Researcher: A tryptophan on a loop of the target, a bacterial spore photoproduct lyase family protein, lies against both the framework and the CDRs of this nanobody.

Target: TRIRFSVNARAAAHYEGGTDPLDARLAALGQVARAGYPVGLTIAPILPVPGWEDAYPDLIRDAADALSGVPDLDLTAELITHRFTPGSKAVLRGWYPGSDLPLDEAERVEKRTKFGSVKHVFPKPLMQAMRAHLTDSMARILPAGRVLYWT

Starting nanobody: QVQLQESGGGLVQAGGSLRVSCAASGRTSDIILTAWFRQAPGKEREFLAAMTPSGITDYGDSVRGRFTISRDYAKNSVDLQLDGLRPEDTAVYYCAALELLPGESGFKLIGYWGQGTQVTVSS

Structure prediction before any mutation:
């Protein structure tokens, strides 16, 4: 069974209201991988904070360093962006007025529990920029990691 | 705290070119995305192009290949070069920015819009 570790870039931890114990998590990732277990790296939530273009490759580099020298590494990666509360939706609706994007809570609620918050993503141009940068960085820096999905 | 000012609009003949510029003032260090939109009378606002602070770009499908977003470091502005203009490109062109700030329970997303600059393409 695959053992998964959730991590985030240090710059993003400031925006989540706390200090991320990243070093300990990466050390554990390395230890488990050296013991021969299949491992997973979950980068979540990916936030486009100031400096994110460097912070996420730096995180991927730190993960690659922690996994250095692991024989027959079996690594997957999951890249997960943040999902918004209703307050943040009002700002995003200003970027996509009308019916061109499915930001309408009514359309989404019919396919959910009817009472849960509708989850939103960052604007499409920003999501595309982050996806390209993160997946390219994974491919360059930690190619042994199979990226399972981006969401 | 962030103010956006567009400039460079005007009247141009079909097939012509124009450059619009977006200058940001105030506390700009937390801006994560600058974008250009346009709105013609009776139509919804349309996304045109966006750029991250490091220069990663994206474009709307209707303008890909004709419009180019770039940063002018001398003017400290984000510009949109409008080439191959057509009468249907007539619109008010708006600069927009997203700011991401830390908050007590996470982060705070703030959007800013400029006043717009009119581009009119005659045929």
């Amino acid at each position: 069974t695959r053992i998964r570790f959730s991590v985030n870039a240090r710059a993003a931890a400031h925006y989540e209201g706390g200090t991320d114990p990243l070093d300990a998590r990466l050390a554990a990732l390395g230890q488990v991988a050296r013991a021969g277990y299949p491992v997973g790296l979950t980068i979540a939530p990916i936030l486009p904070v100031p400096g994110w273009e460097d912070a996420y490759p730096d995180l991927i580099r730190d993960a690659a360093d922690a996994l250095s020298g692991v024989p027959d590494l079996d690594l997957t990666a999951e890249l997960i962006t943040h999902r918004f509360t209703p307050g943040s939706k009002a700002v995003l609706r200003g970027w996509y007025p009308g019916s061109d994007l499915p930001l309408d809570e009514a359309e989404r609620v019919e396919k959910r529990t009817k009472f849960g918050s509708v989850k939103h993503v960052f604007p499409k141009p920003l999501m595309q920029a982050m996806r390209a940068h993160l997946t390219d960085s994974m491919a360059r820096i930690l190619p042994a990691g199979r990226v399972l999905y981006w969401t | 705290q962030v103010q956006l000012q567009e400039s460079g609009g005007g009247l141009v003949q079909a097939g012509g070119s124009l450059r619009v510029s977006c200058a940001a003032s105030g506390r700009t260090s937390d801006i994560i995305l600058t974008a250009w939109f346009r709105q013609a009378p009776g139509k919804e606002r349309e996304f045109l192009a966006a750029m991250t602070p490091s220069g990663i770009t994206d474009y709307g499908d209707s303008v890909r290949g004709r419009f180019t977003i770039s940063r002018d470091y001398a003017k400290n502005s984000v510009d949109l070069q409008l080439d191959g203009l057509r009468p249907e490109d007539t619109a008010v062109y708006y600069c927009a920015a997203l700011e991401l700030l830390p908050g007590e329970s996470g982060f705070k997303l703030i959007g800013y819009w400029g006043q717009g600059t009119q581009v009119t393409v005659s045929s």

What else makes up the site?

Modeller: Besides that residue, Trp95, the target offers a largely nonpolar stretch including Tyr15, Pro48 and Phe84 to CDR3, and Glu53 and Pro125 to CDR2. Numbering is sequential along each chain, not by an antibody scheme. All structures and binding effects here are computed, and none has been tested by experiment. Each variant is compared with the template, the best design so far.

Researcher: Binder Leu109 in CDR3 rests against target Phe84, Val91 and Leu92. What does L109F do?

Modeller: Predicted affinity is lower. The variant has no reliable placement on the target, so I can only infer that a rigid ring fits this spot less well than leucine.

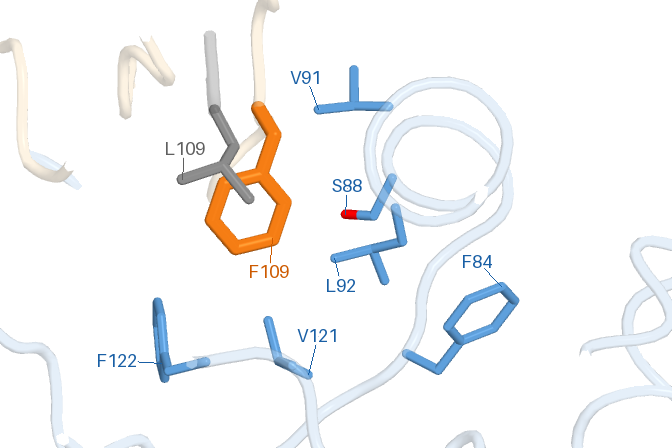
L109F near target Phe84, Val91 and Leu92, with the old side chain gray, the new one orange and target residues blue. Only one of the repeated predictions is pictured each time, with dashes for its possible hydrogen bonds; the text counts only contacts that most of the models share.

Researcher: What about D58Y with A96Y? Binder Asp58 in CDR2 touches target Pro125, and Ala96 in CDR3 touches target Trp95.

Modeller: The pair lowers predicted affinity and leaves the binding geometry uncertain. Tyrosine could crowd Trp95 where only a methyl group sat, but either change might be responsible.

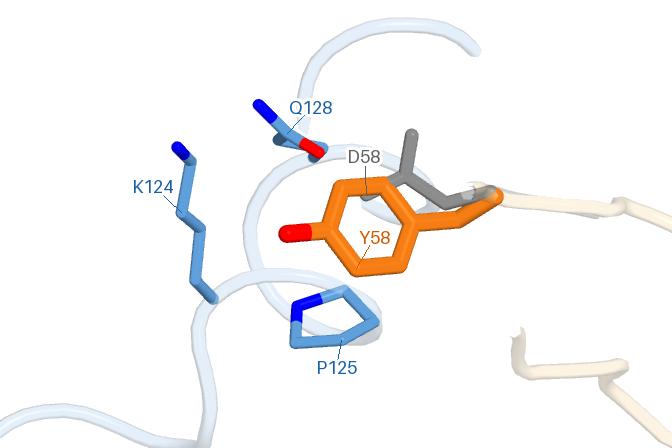
D58Y overlaid on the template's pose, beside target Lys124, Pro125 and Gln128.

Researcher: And D58V with L100F? Asp58 again starts on target Pro125, while Leu100 in CDR3 meets target Tyr15, Pro48 and Val49.

Modeller: Predicted affinity is much higher, and this becomes the template. Val58 lies against target Gln128 and Ala129, while Phe100 keeps leucine's partners and adds Pro50. Elsewhere, binder Leu33 replaces Ala50 against target Pro125, and Thr52 and Ser54 engage target Glu53 more fully, though a few CDR3 contacts go. Valine may spare the cost of burying a charge, and the ring may cover the proline-rich loop better. This variant cannot divide the credit.

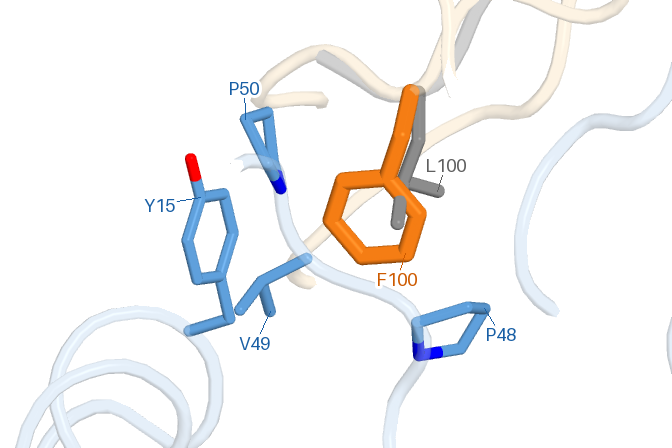
L100F among target Tyr15, Pro48, Val49 and Pro50, with the old binder overlaid on the new pose.

Researcher: Binder Ser29 in CDR1 has no lasting target contact, and Ala96 sits against target Trp95. How do S29V and A96E fare?

Modeller: They give lower predicted affinity. Val29 stays off the target, and Glu96 only grazes Trp95 and Pro125. The nanobody repositions, with its Ala35 leaving Trp95 and its Ile32 leaving target Pro48 and Leu126. I suspect the carboxylate is unwelcome in such nonpolar surroundings, though it is not tested alone.

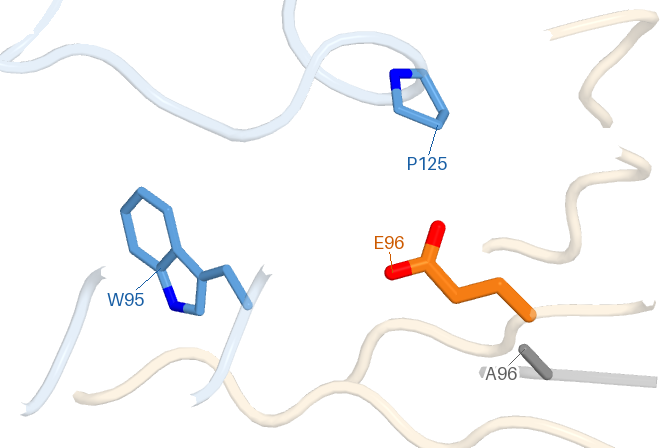
A96E beside target Trp95 and Pro125.

Researcher: In CDR2, Thr52 and Ser54 both touch and hydrogen-bond to target Glu53, the serine through its backbone too. What comes of T52L with S54T?

Modeller: Predicted affinity is far lower, and no trustworthy complex emerges. Leucine has no hydroxyl to offer the glutamate, and threonine's extra methyl may crowd the turn. Either or both could matter.

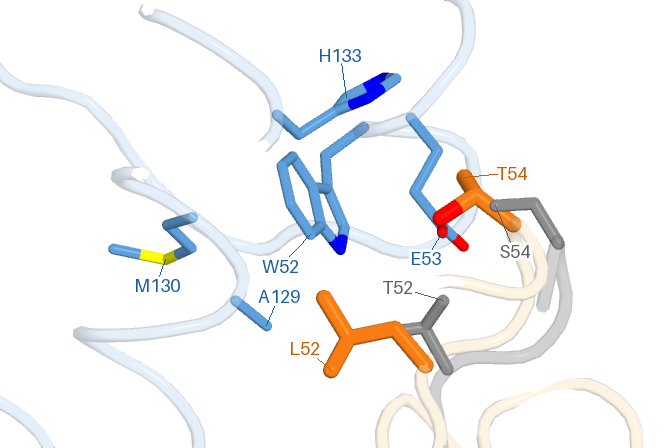
T52L and S54T overlaid on the template's pose, near target Trp52, Glu53, Ala129 and His133.

Researcher: Binder Val58 contacts target Gln128 and Ala129. Suppose the change is V58R.

Modeller: That single change makes predicted affinity much lower. The docking is too uncertain to read contacts from. A compact, uncharged side chain probably suits this helix face, whereas arginine brings length and a positive charge near target Lys124.

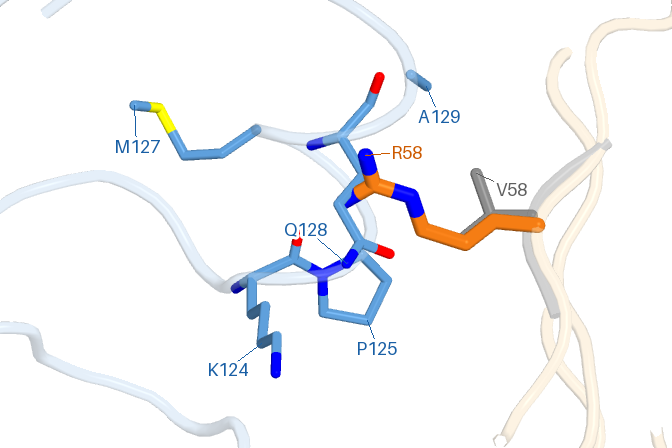
V58R overlaid on the template's pose, beside target Lys124, Pro125, Gln128 and Ala129.

Researcher: Binder Phe107 in CDR3 touches target Leu47, His82, Phe84, Ala90 and Phe122. Leu109 touches target Leu92 and Phe122 and shares a backbone hydrogen bond with Val91. What happens with F107G and L109G?

Modeller: Far lower predicted affinity results. Gly107 just brushes Phe84, Gly109 just brushes Val91, and the nanobody settles differently. A new backbone hydrogen bond from binder Ser105 to target His82 does not compensate. Removing both side chains likely empties a hydrophobic patch and loosens the loop.

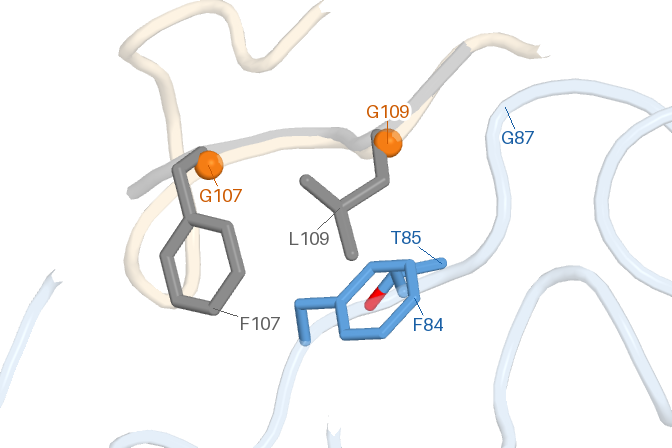
F107G and L109G near target Phe84, Thr85 and Gly87, with the old binder overlaid on the new pose.

Researcher: How about P53K with F107L? The binder's Pro53 in CDR2 lightly touches the target's Glu53, and Phe107 occupies that patch around target Phe84.

Modeller: Predicted affinity is essentially unchanged, so the template stays. Lys53 makes a backbone hydrogen bond to Glu53, and Leu107 lies against target Tyr15, while binder Phe100 loses Tyr15 and Pro50. Leucine may be an adequate hydrophobic substitute, or a gain at one position may hide a loss at the other.

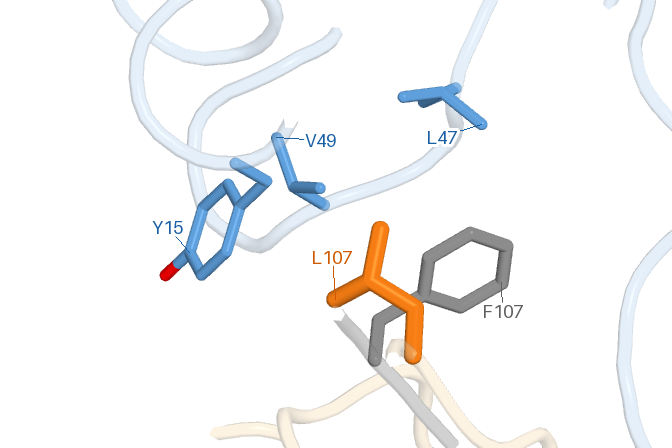
F107L near target Tyr15, Leu47 and Val49, with the old binder overlaid on the new pose.

Researcher: Binder Ser54 meets target Glu53 with both side chain and backbone. What is the effect of S54G?

Modeller: Predicted affinity is higher, and Gly54 joins Val58 and Phe100 in the template. Only the backbone hydrogen bond to Glu53 remains at this position, so the contacts do not explain the gain. Glycine may let the turn adopt a more comfortable shape.

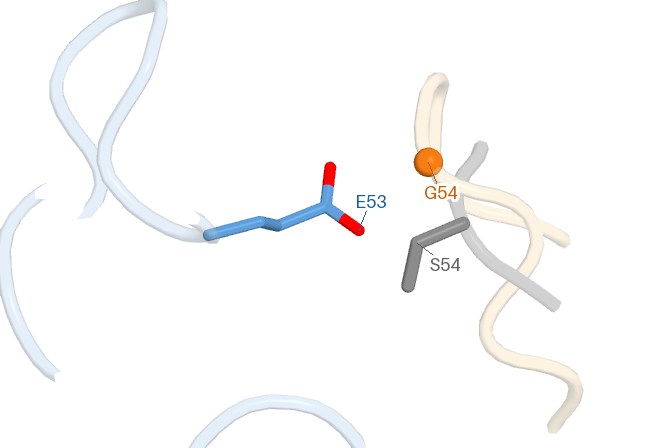
S54G beside target Glu53.

Researcher: Gly111 in CDR3 forms a backbone hydrogen bond with target Val91. What does G111K bring?

Modeller: It brings lower predicted affinity. Lys111 holds no consistent contact, and framework Trp113 comes away from target Gly94 and Trp95. The close backbone approach probably depends on having no side chain here.

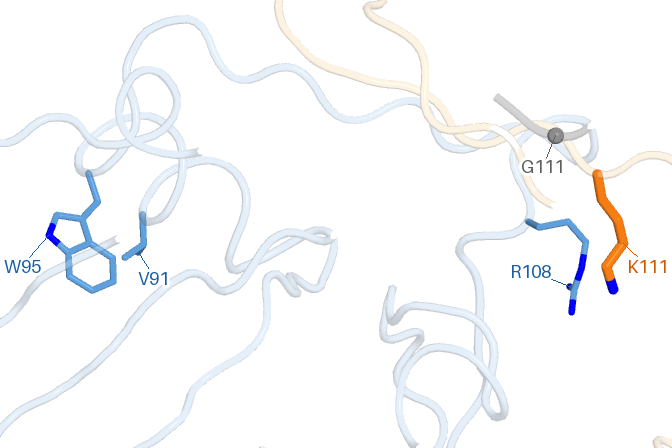
G111K near target Val91, Trp95 and Arg108.

Researcher: Binder Phe100 now spans target Tyr15, Leu47, Pro48, Val49 and Pro50. And with F100Y?

Modeller: With tyrosine, predicted affinity is lower. The ring keeps Pro48 and Val49 and reaches target Phe122, but gives up Tyr15, Leu47 and Pro50. Binder Phe107 also loses target Leu47 and His82. The hydroxyl finds no evident hydrogen-bond partner and may push the ring out of place.

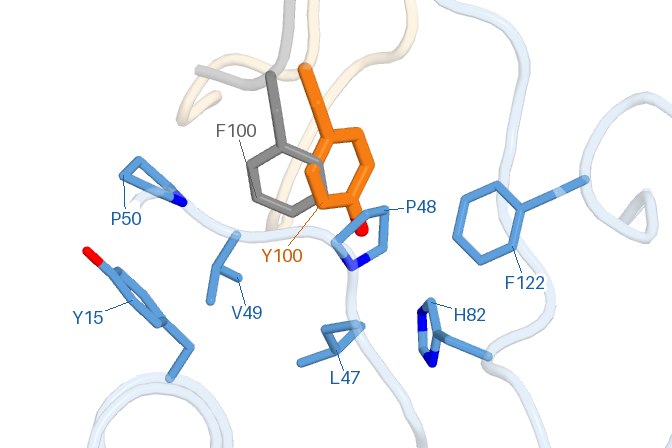
F100Y among target Tyr15, Leu47, Pro48, Val49, Pro50 and Phe122.

Researcher: Gly106 in CDR3 makes only glancing contact with target Tyr15. How does G106L compare?

Modeller: Predicted affinity is about level, and the template keeps glycine. Leu106 leans on Tyr15, but binder Pro102 loses that same residue and Phe100 loses target Leu47. It looks like one contact traded for others.

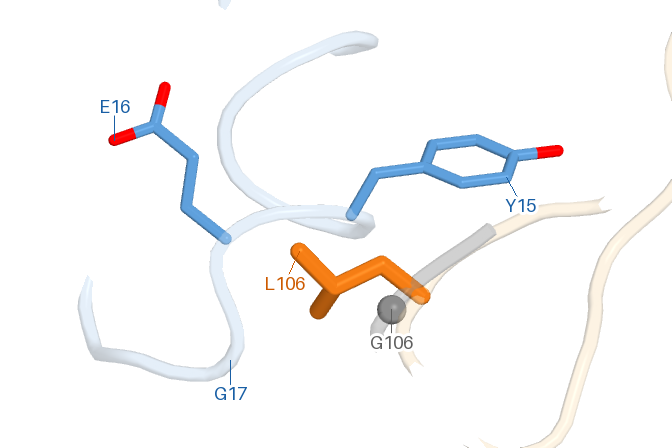
G106L beside target Tyr15, Glu16 and Gly17.

Researcher: What about F100L, restoring the starting residue where phenylalanine covers target Tyr15 and Leu47 through Pro50?

Modeller: Predicted affinity comes out lower. Leucine retains Tyr15, Pro48 and Val49 but misses Leu47 and Pro50, and binder Trp113 loses target Trp95. This isolates position 100: phenylalanine helps in its own right, probably through its broader nonpolar face.

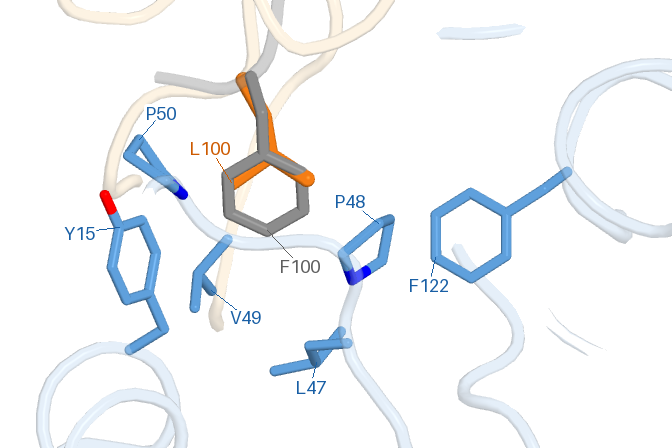
F100L among target Tyr15, Leu47, Pro48, Val49 and Pro50.

Researcher: Take F100R with I110V. Phe100 starts on that same surface, and Ile110 in CDR3 touches target Val91.

Modeller: Together they yield lower predicted affinity. Arg100 hydrogen-bonds to the backbone of Pro48 and touches Val49 and Pro50, but loses Tyr15 and Leu47. Val110 leaves Val91 and merely skims target Trp95. The polar bond probably cannot repay the lost hydrophobic contact, although the shorter valine may share the blame.

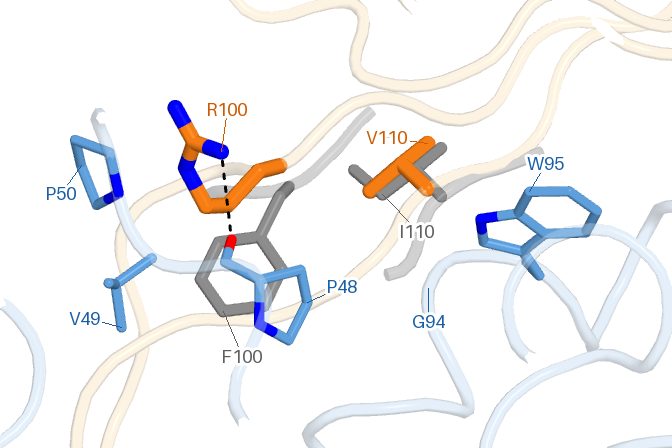
F100R and I110V near target Pro48, Val49, Pro50 and Trp95, with the old binder overlaid on the new pose.

Researcher: Leu98 in CDR3 touches target Trp95 and Leu126. What does L98F do?

Modeller: Predicted affinity is much lower. Phe98 still meets Trp95 but loses Leu126, and the nanobody moves on the target. The ring is probably too bulky or flat for the space between them.

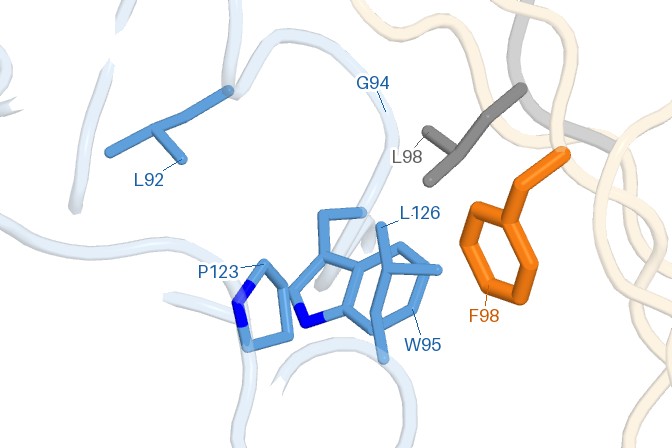
L98F among target Leu92, Trp95, Pro123 and Leu126.

Researcher: Which design comes out best overall?

Modeller: The template carrying S54G, D58V and L100F. Its predicted affinity is far higher than the start's, and its interface is modelled with confidence.

Final nanobody: QVQLQESGGGLVQAGGSLRVSCAASGRTSDIILTAWFRQAPGKEREFLAAMTPGGITVYGDSVRGRFTISRDYAKNSVDLQLDGLRPEDTAVYYCAALEFLPGESGFKLIGYWGQGTQVTVSS

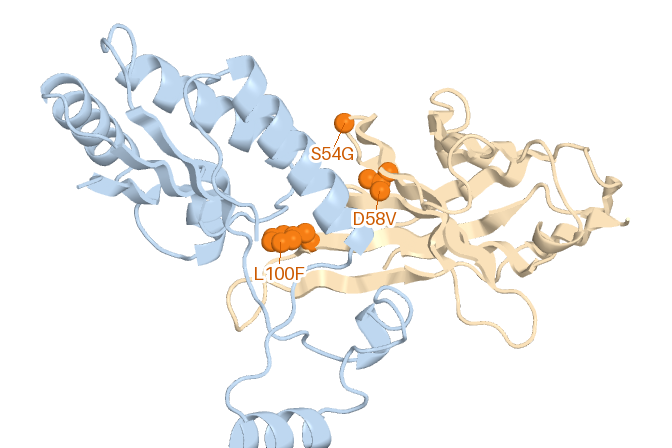
The final complex, with the target pale blue, the binder pale orange and side chains that differ from the start as orange spheres.

Researcher: So what does this target want from a binder?

Modeller: The predictions favor closely fitted nonpolar surfaces. Target Trp95 is enclosed by binder Leu33, Ala35, Phe37, Ala96, Leu98 and Trp113. Keep leucine at 98 and, on less direct evidence, alanine at 96. Binder position 100 does best with phenylalanine against target Tyr15 and Leu47 through Pro50. Hydrophobic side chains at 107 and 109 cover target Phe84 and Phe122, and Gly111 allows backbone pairing with target Val91. In CDR2, the models favor Thr52 and the Gly54 backbone facing target Glu53, with a compact valine at 58.

They argue against phenylalanine at binder positions 98 and 109, tyrosine or leucine at 100, arginine at 58, lysine at 111, and stripping 107 and 109 together. Paired changes also cast doubt on charge at 96 or 100 and on extra bulk at 52, 54 or 96.